# A nanobody against a Spiroplasma Dna2/Cas4 domain-containing protein

The binder covers a surface where strand, helix and loop meet on a Dna2/Cas4 domain-containing protein from an unclassified Spiroplasma.

Target sequence: MENNNAVVVDFKTWKNVELKKIKMAQLQITEYAHLLKANGINVADKGEIWIINENGIERINFKITTKLNLEWQDAKAQFLKNSANFKENIKNGN

Starting nanobody: EVQLVESGGGLVQAGGSLRLSCVASGITISNDLLAWYRQPPGNERDWVATIGTVTIQYADSVKGRFTVSRDNAKNTLYLQMNSLEPEDTATYYCWDNYEDIWGQGTLVTVSS

Here is the predicted structure of the unmutated complex.
């Protein structure tokens, strides 16, 4: 049963439902869920993507699974690694 | 336990038809974004079709020949495959977006 925890919703206007874009949106929602939790907000272990276009509204519910959290952690680690490389280049006069 | 089980695969001659089924248990899939994928022998898994509550989309290679549908009373996803070609030979998988789970697959072999 759903409780009164917050659910993160992301709105998109994509004409086509592309599964790769859905994965990216799920990672974005997972990050938002973690940021909210870090600020003391109770967040449900699910998210929603609403695709609003000329064909109507497609509501895509998804579970924030252990797998998705691991994928989010991997994506965050790669972003931090890339950011560290950029900062090192600036320090060296690049 | 949440499971997806595909069935309906087999050997069929080119030009023939098959209907694949994907039965879900442990969850209700009636409002889920669902998809069919296929993996030809020795190749990567390719997207075939997607069905949501208002969305139905097909890969260009199957448009006009394949039809995705669902029967919510039976908690089942279907793929009707008509005018089959040898290039359609693959293991077909169903996928549920909500749980991010796959079935075990059902083999379709299209002979010329």
């Amino acid at each position: 049963m759903e409780n009164n925890n917050a659910v993160v919703v992301d709105f998109k206007t994509w004409k086509n439902v592309e599964l790769k874009k859905i994965k990216m949106a799920q990672l974005q929602i997972t990050e938002y869920a973690h940021l909210l939790k870090a600020n003391g907000i109770n967040v449900a272990d699910k998210g929603e993507i609403w695709i609003i276009n000329e064909n109507g509204i497609e509501r895509i519910n998804f579970k924030i699974t252990t797998k998705l959290n691991l994928e989010w952690q991997d994506a965050k680690a790669q972003f931090l690694k890339n950011s560290a490389n950029f900062k090192e280049n600036i320090k060296n006069g690049n | 336990e949440v499971q997806l089980v595909e069935s309906g695969g087999g050997l069929v001659q080119a030009g023939g038809s098959l209907r694949l089924s994907c039965v879900a248990s442990g969850i209700t899939i009636s409002n889920d974004l669902l998809a069919w994928y296929r993996q030809p022998p020795g190749n990567e898994r390719d997207w075939v079709a997607t069905i949501g509550t208002v969305t139905i989309q097909y890969a260009d290679s199957v448009k006009g020949r394949f039809t995705v549908s669902r029967d919510n009373a039976k908690n089942t996803l279907y793929l009707q495959m008509n005018s089959l070609e040898p290039e359609d030979t693959a293991t077909y998988y169903c996928w549920d977006n909500y749980e991010d789970i796959w079935g075990q697959g059902t083999l379709v072999t299209v002979s010329s």

On the target, a strand runs from Ile57 to Lys63, a loop carries Val17, and helices supply Leu19, Ile22, Lys23, Gln26, Lys67 and Glu71. Numbering is sequential along each chain, with no antibody scheme. All structures and changes in binding here come from computation, not experiment. Each mutant is made from the baseline, the best design so far, and compared with it.

## 1. Binder position 95

Q: What happens on changing tryptophan 95 to phenylalanine in CDR3?

A: Predicted affinity decreases sharply. Trp95 rests against the target's Leu19, and the mutant has no reliable docked structure. The smaller ring may cover that leucine too poorly. The baseline stays.

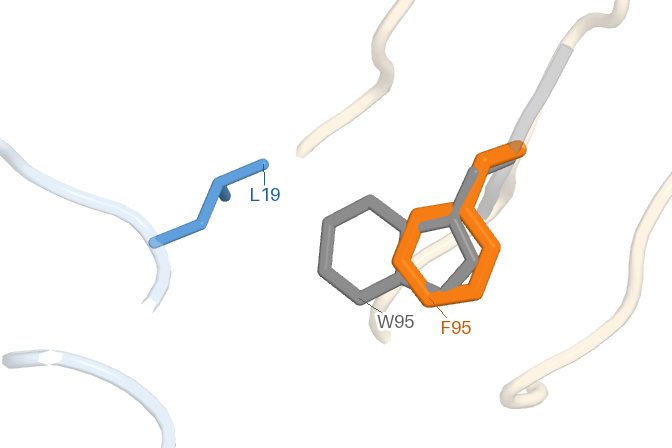
Tryptophan 95 to phenylalanine near Leu19, with the old side chain gray, the new one orange and target residues blue. Dashes in these pictures mark polar contacts in a single prediction; a bond that most other predictions lack is treated as absent in the text.

## 2. Binder positions 55 and 98

Q: What about threonine 55 to glycine in CDR2, with tyrosine 98 to phenylalanine in CDR3?

A: Computed binding goes far down. In the baseline, Thr55 touches the target's Val17 and hydrogen-bonds to its Glu58, while Tyr98 lies along Asn61, Phe62 and Lys63. Both replacements remove a hydroxyl, and glycine may loosen the loop, but the mutant's placement is uncertain and neither can be singled out.

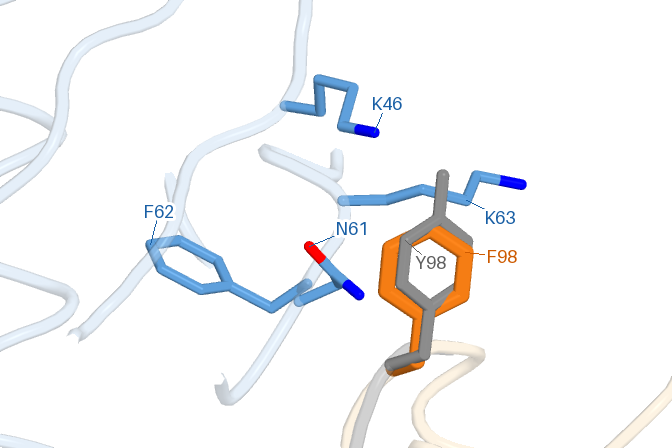
Tyrosine 98 to phenylalanine, with the target's Lys46, Asn61, Phe62 and Lys63.

## 3. Binder position 98

Q: How does tyrosine 98 to alanine fare?

A: Predicted affinity is about the same. Alanine gives up the ring's contacts with the target's Asn61, Phe62 and Lys63 but keeps the backbone-to-backbone hydrogen bond with Lys63. That bond may matter more than the ring. Tyrosine stays in the baseline.

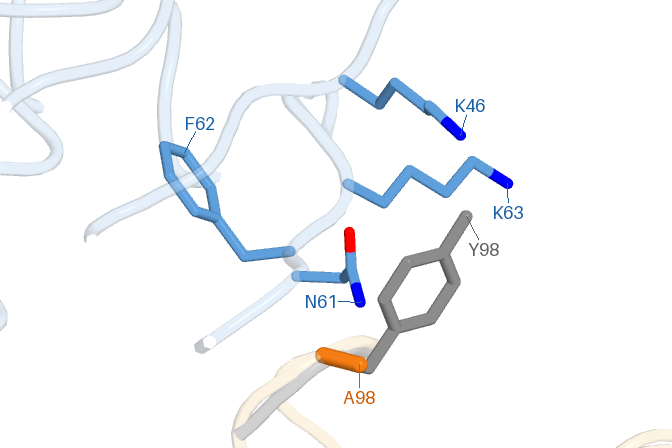
Tyrosine 98 to alanine, beside the target's Lys46 and Asn61 to Lys63.

## 4. Binder position 54

Q: What does valine 54 to isoleucine do in CDR2?

A: Computed binding goes up. Like valine, isoleucine touches the target's Glu58 and bonds to it through the backbone, but it also reaches Gly56 and Ile57. The extra carbon probably covers more surface while preserving the branched shape. Ile54 joins the baseline.

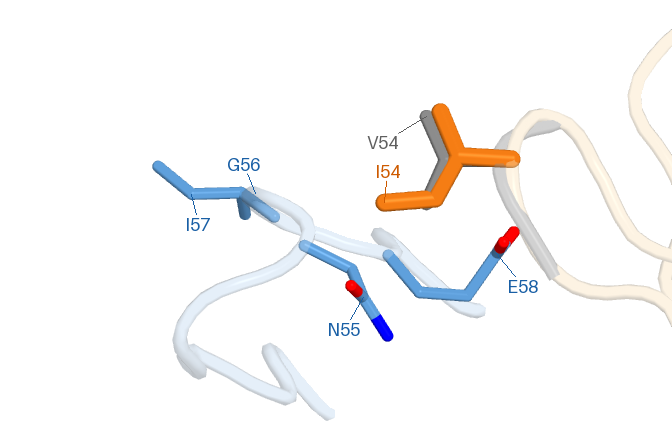
Valine 54 to isoleucine, with the target's Asn55, Gly56, Ile57 and Glu58.

## 5. Binder positions 54 and 95

Q: What follows from isoleucine 54 to leucine plus tryptophan 95 to tyrosine?

A: There is a large decrease in predicted affinity. No trustworthy complex emerges to show what becomes of the contacts with the target's Gly56 to Glu58 and Leu19. The result echoes the earlier loss of Trp95, though leucine may contribute too.

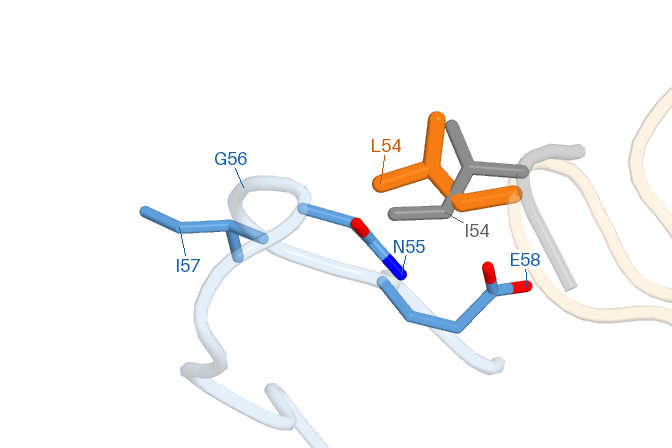
Isoleucine 54 to leucine, beside target residues Asn55 to Glu58.

## 6. Binder position 98

Q: And tyrosine 98 to asparagine?

A: Computed binding goes down. Asparagine keeps the backbone bond to the target's Lys63 and loses the ring's contacts. Alanine did likewise at no clear cost in an earlier baseline, so the contacts do not explain the difference.

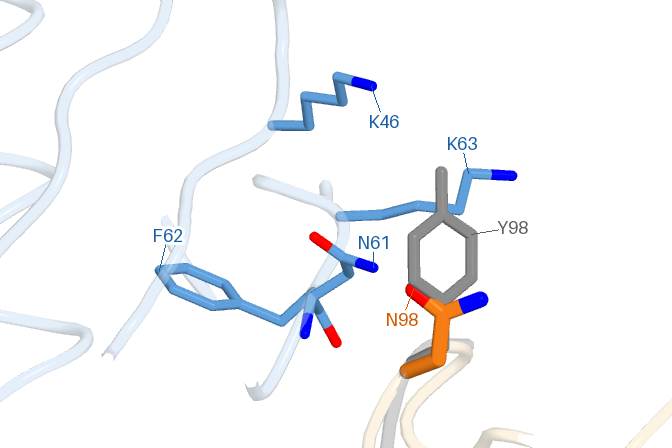
Tyrosine 98 to asparagine, near the target's Lys46, Asn61, Phe62 and Lys63.

## 7. Binder position 98

Q: What is the effect of tyrosine 98 to tryptophan?

A: Predicted affinity decreases steeply, and the mutant cannot be placed with confidence. The bulkier double ring may not fit where tyrosine lies along the target's Asn61 to Lys63. Tyr98 remains.

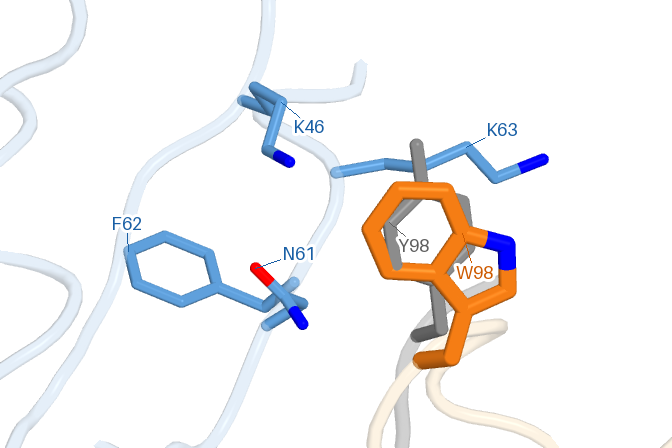
Tyrosine 98 to tryptophan, with Lys46 and Asn61 to Lys63 of the target.

## 8. Binder position 97

Q: How does asparagine 97 to threonine in CDR3 compare?

A: Computed binding goes down by a wide margin. Asn97 hydrogen-bonds to the target's Gln26, whereas threonine touches Ile60 instead. The binder's Leu33 also gains contact with Glu58. These gains apparently cannot replace the pairing of two amides, so the baseline holds.

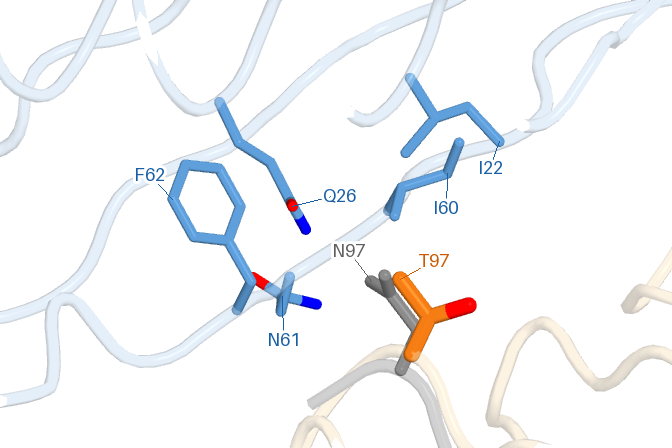
Asparagine 97 to threonine, among the target's Ile22, Gln26, Ile60, Asn61 and Phe62.

## 9. Binder position 50

Q: What comes of threonine 50 to tryptophan in CDR2?

A: Predicted affinity hardly changes. Threonine only grazes the target's Leu19, while tryptophan spreads over Val17, Leu19 and Ile22. The binder's Leu33 gains Leu19 and Ile22, and its Trp47 gains Leu19. However, Leu33 and Thr55 lose Val17, and Gln57 loses its hydrogen bond to the target's Asn16. Gains and losses seem to cancel, and the replacement is not kept.

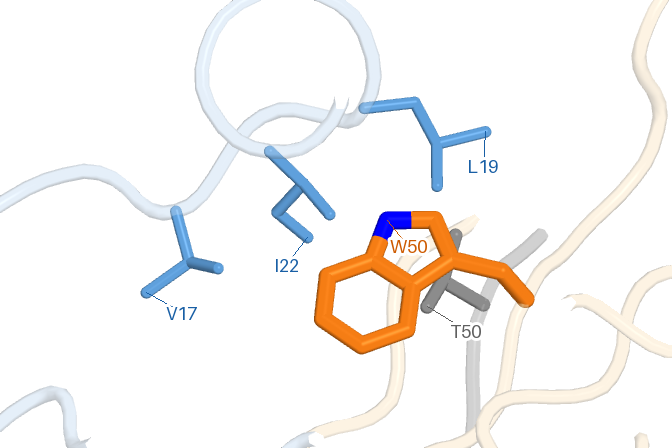
Threonine 50 to tryptophan, with the target's Val17, Leu19 and Ile22.

## 10. Binder position 55

Q: What happens with threonine 55 to serine?

A: Predicted affinity increases. Serine retains the backbone and side-chain hydrogen bonds to the target's Glu58 but no longer touches Val17, and the binder's Gln57 loses its bond to the Val17 backbone. Meanwhile the binder's Leu33 gains Leu19 and Ile22. Dropping a methyl group may let the nanobody settle onto this hydrophobic patch. Ser55 is carried forward.

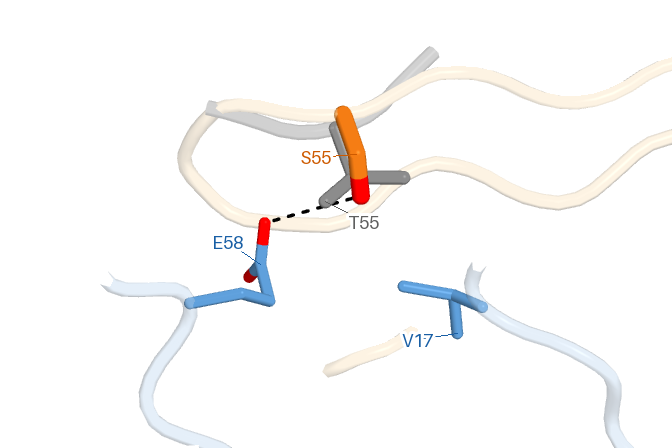
Threonine 55 to serine, beside the target's Val17 and Glu58.

## 11. Binder positions 33 and 54

Q: What about leucine 33 to phenylalanine in CDR1, with isoleucine 54 to valine?

A: Computed binding goes down heavily. Phe33 keeps the target's Val17, Ile22 and Ile60 but loses Leu19, which the binder's Trp47 now touches. Val54 loses Gly56 and Ile57. Undoing the fourth mutant's gain plausibly costs something, and a rigid ring may fit less well than leucine, but their shares are unknown.

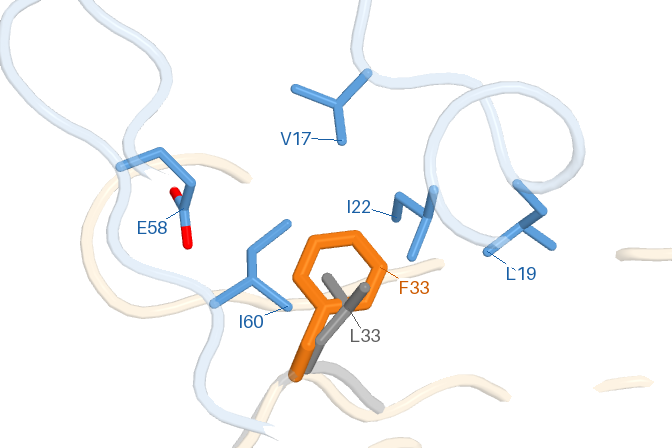
Leucine 33 to phenylalanine, with the target's Val17, Leu19, Ile22, Glu58 and Ile60.

## 12. Binder position 98

Q: How does tyrosine 98 to glutamate fare?

A: The decrease in predicted affinity is large. Glutamate still touches the target's Asn61 and Phe62 and bonds to the Lys63 backbone, but otherwise loses contact with that lysine. Alanine lost more, so contacts alone do not account for this. Partly burying a charge without a salt bridge may be costly.

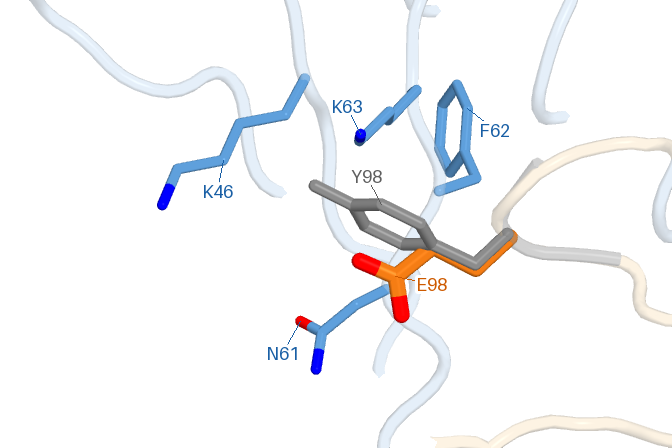
Tyrosine 98 to glutamate, near the target's Lys46 and Asn61 to Lys63.

## 13. Binder positions 54 and 98

Q: What results from isoleucine 54 to leucine with tyrosine 98 to histidine?

A: Computed binding goes down. His98 preserves tyrosine's contacts, and Leu54 still touches the target's Gly56 to Glu58. Yet binder positions 53 and 54 each lose a hydrogen bond to Glu58, and Leu33 loses Val17. The binder's Trp47 and Thr50 gain Leu19, and Ser55 gains Val17. A looser hold on Glu58 may be the cause, though the replacements cannot be separated.

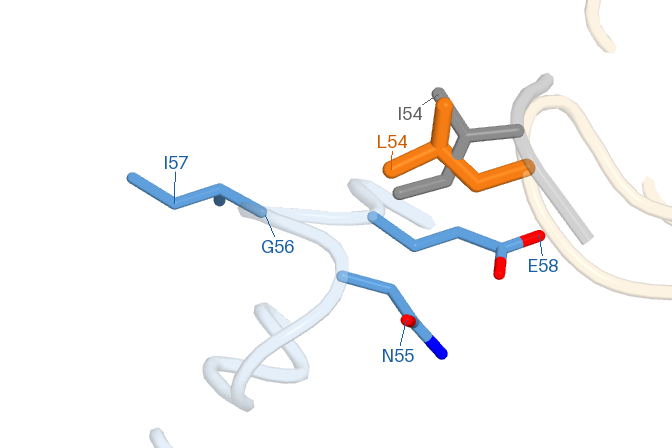
Isoleucine 54 to leucine, with Asn55, Gly56, Ile57 and Glu58 of the target.

## 14. Binder positions 53 and 99

Q: What about threonine 53 to proline in CDR2, with glutamate 99 to leucine in CDR3?

A: Predicted affinity increases. Proline trades threonine's hydrogen bonds to the target's Glu58 for simple contact, and leucine trades a salt bridge with Lys63 for contact with that lysine. The binder's Ile54 loses Gly56 and Ile57. The contacts offer no clear reason for the gain. Proline may stiffen the loop, or leucine may suit the lysine's hydrocarbon stem. Both enter the baseline, with the credit unresolved.

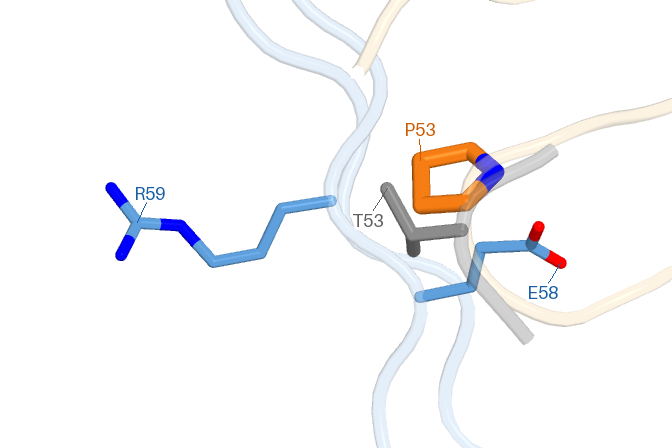
Threonine 53 to proline, beside the target's Glu58 and Arg59.

## 15. Binder position 97

Q: What does asparagine 97 to glutamine do?

A: Computed binding goes far down, and no dependable binding arrangement is found. Glutamine keeps the amide but adds a carbon. Together with the threonine mutant, this suggests that bonding to the target's Gln26 needs both asparagine's chemistry and its length.

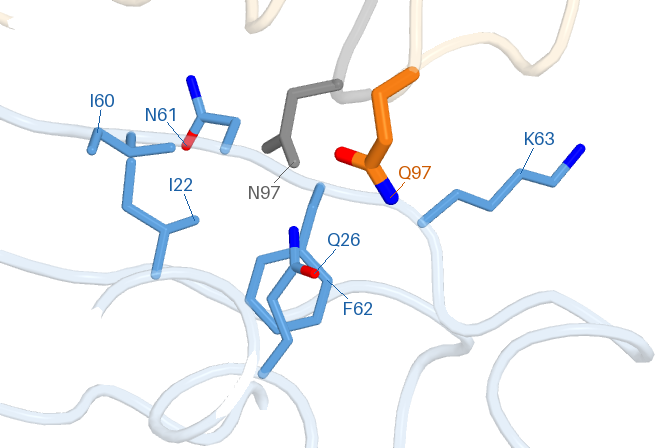
Asparagine 97 to glutamine, with the target's Ile22, Gln26 and Ile60 to Lys63.

## 16. Binder positions 55 and 100

Q: How does serine 55 to lysine, plus aspartate 100 to tryptophan in CDR3, compare?

A: Predicted affinity decreases. Lys55 keeps only the backbone bond to the target's Glu58. Trp100 gives up aspartate's salt bridge with Lys67, escapes the like charge of Glu71, and lies against Leu19, Ile22, Lys23 and Gln26. Elsewhere in the binder, Trp95 gains Ile22, and Gln57 and Asn97 bond to the backbones of Lys15 and Asn61, respectively. But Leu33 loses Val17 and Leu19, and Gln57 loses Val17. The losses seem to outweigh the gains, and neither replacement is kept.

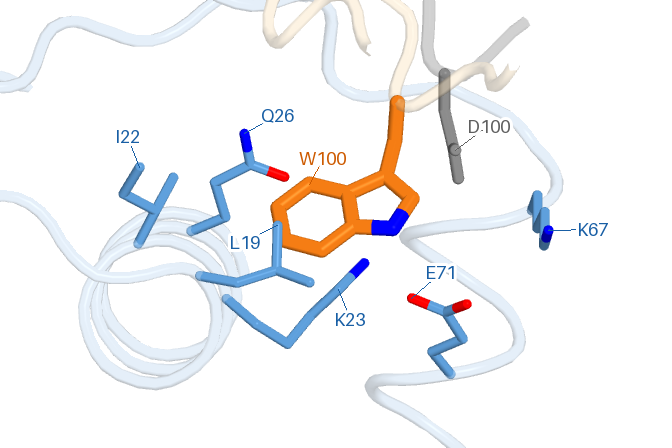
Aspartate 100 to tryptophan, among the target's Leu19, Ile22, Lys23, Gln26, Lys67 and Glu71.

## 17. Binder positions 33 and 54

Q: What follows from leucine 33 to phenylalanine with isoleucine 54 to tyrosine?

A: Computed binding goes down sharply, leaving the nanobody's position unresolved. Either ring could crowd its site, one on the target's hydrophobic patch and the other beside Glu58. Both mutants carrying Phe33 fare poorly, but neither tests it alone.

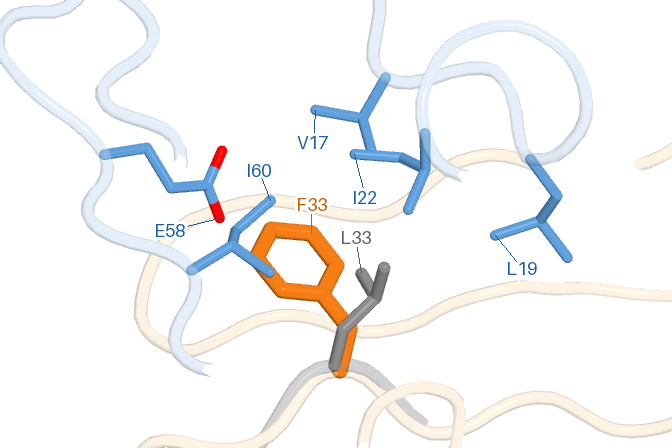
Leucine 33 to phenylalanine, overlaid on the earlier design's pose, with the target's Val17, Leu19, Ile22, Glu58 and Ile60.

## 18. Binder position 98

Q: What is the effect of tyrosine 98 to proline?

A: Predicted affinity decreases greatly, with no convincing model of the complex. Proline has no backbone NH and restricts the chain, so it probably disrupts the backbone pairing with the target's Lys63.

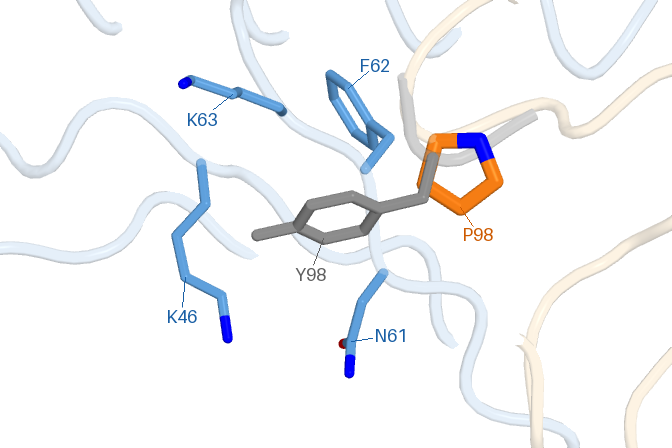
Tyrosine 98 to proline, overlaid on the earlier design's pose, with the target's Lys46 and Asn61 to Lys63.

## What this target wants

The best design is the fourteenth mutant, which carries threonine 53 to proline, valine 54 to isoleucine, threonine 55 to serine and glutamate 99 to leucine. Its interface is confidently modelled, and its predicted affinity is far above the starting nanobody's.

Final sequence: EVQLVESGGGLVQAGGSLRLSCVASGITISNDLLAWYRQPPGNERDWVATIGPISIQYADSVKGRFTVSRDNAKNTLYLQMNSLEPEDTATYYCWDNYLDIWGQGTLVTVSS

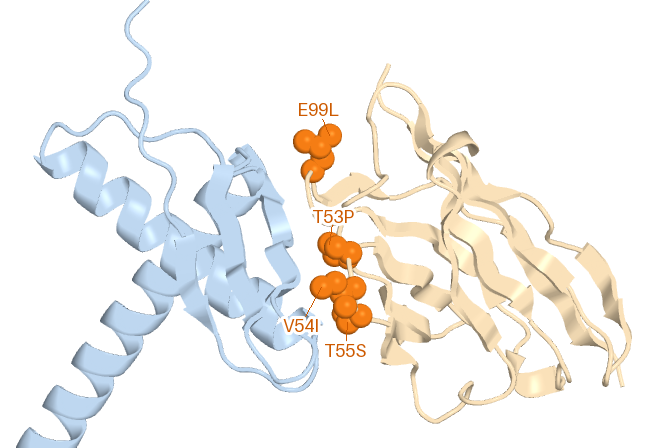
The final complex, with the target pale blue, the binder pale orange and side chains that differ from the start as orange spheres.

The predictions favor hydrophobic cover for the target's Val17, Leu19, Ile22 and Ile60. The binder's Leu33 spans this patch, Trp95 and framework Tyr37 meet Leu19, and Gln57 touches Val17. Around the target's Glu58, they favor isoleucine at binder position 54 and a small hydroxyl side chain at 55, both bonding through their backbones. Pro53 and Leu99 are favored as a pair.

In CDR3, the models favor Asn97 for its bond to the target's Gln26, and a backbone at 98 that can pair with Lys63. Tyrosine suits that position, although alanine does about as well in the starting design. The binder's Asp100 keeps a salt bridge with the target's Lys67.

The predictions argue against smaller rings at 95, threonine or glutamine at 97, and asparagine, glutamate, tryptophan or proline at 98. Aromatic residues at 33 and 54 look unfavorable too, though only in combinations. Extra bulk that wins new contacts while displacing existing ones brings no computed gain.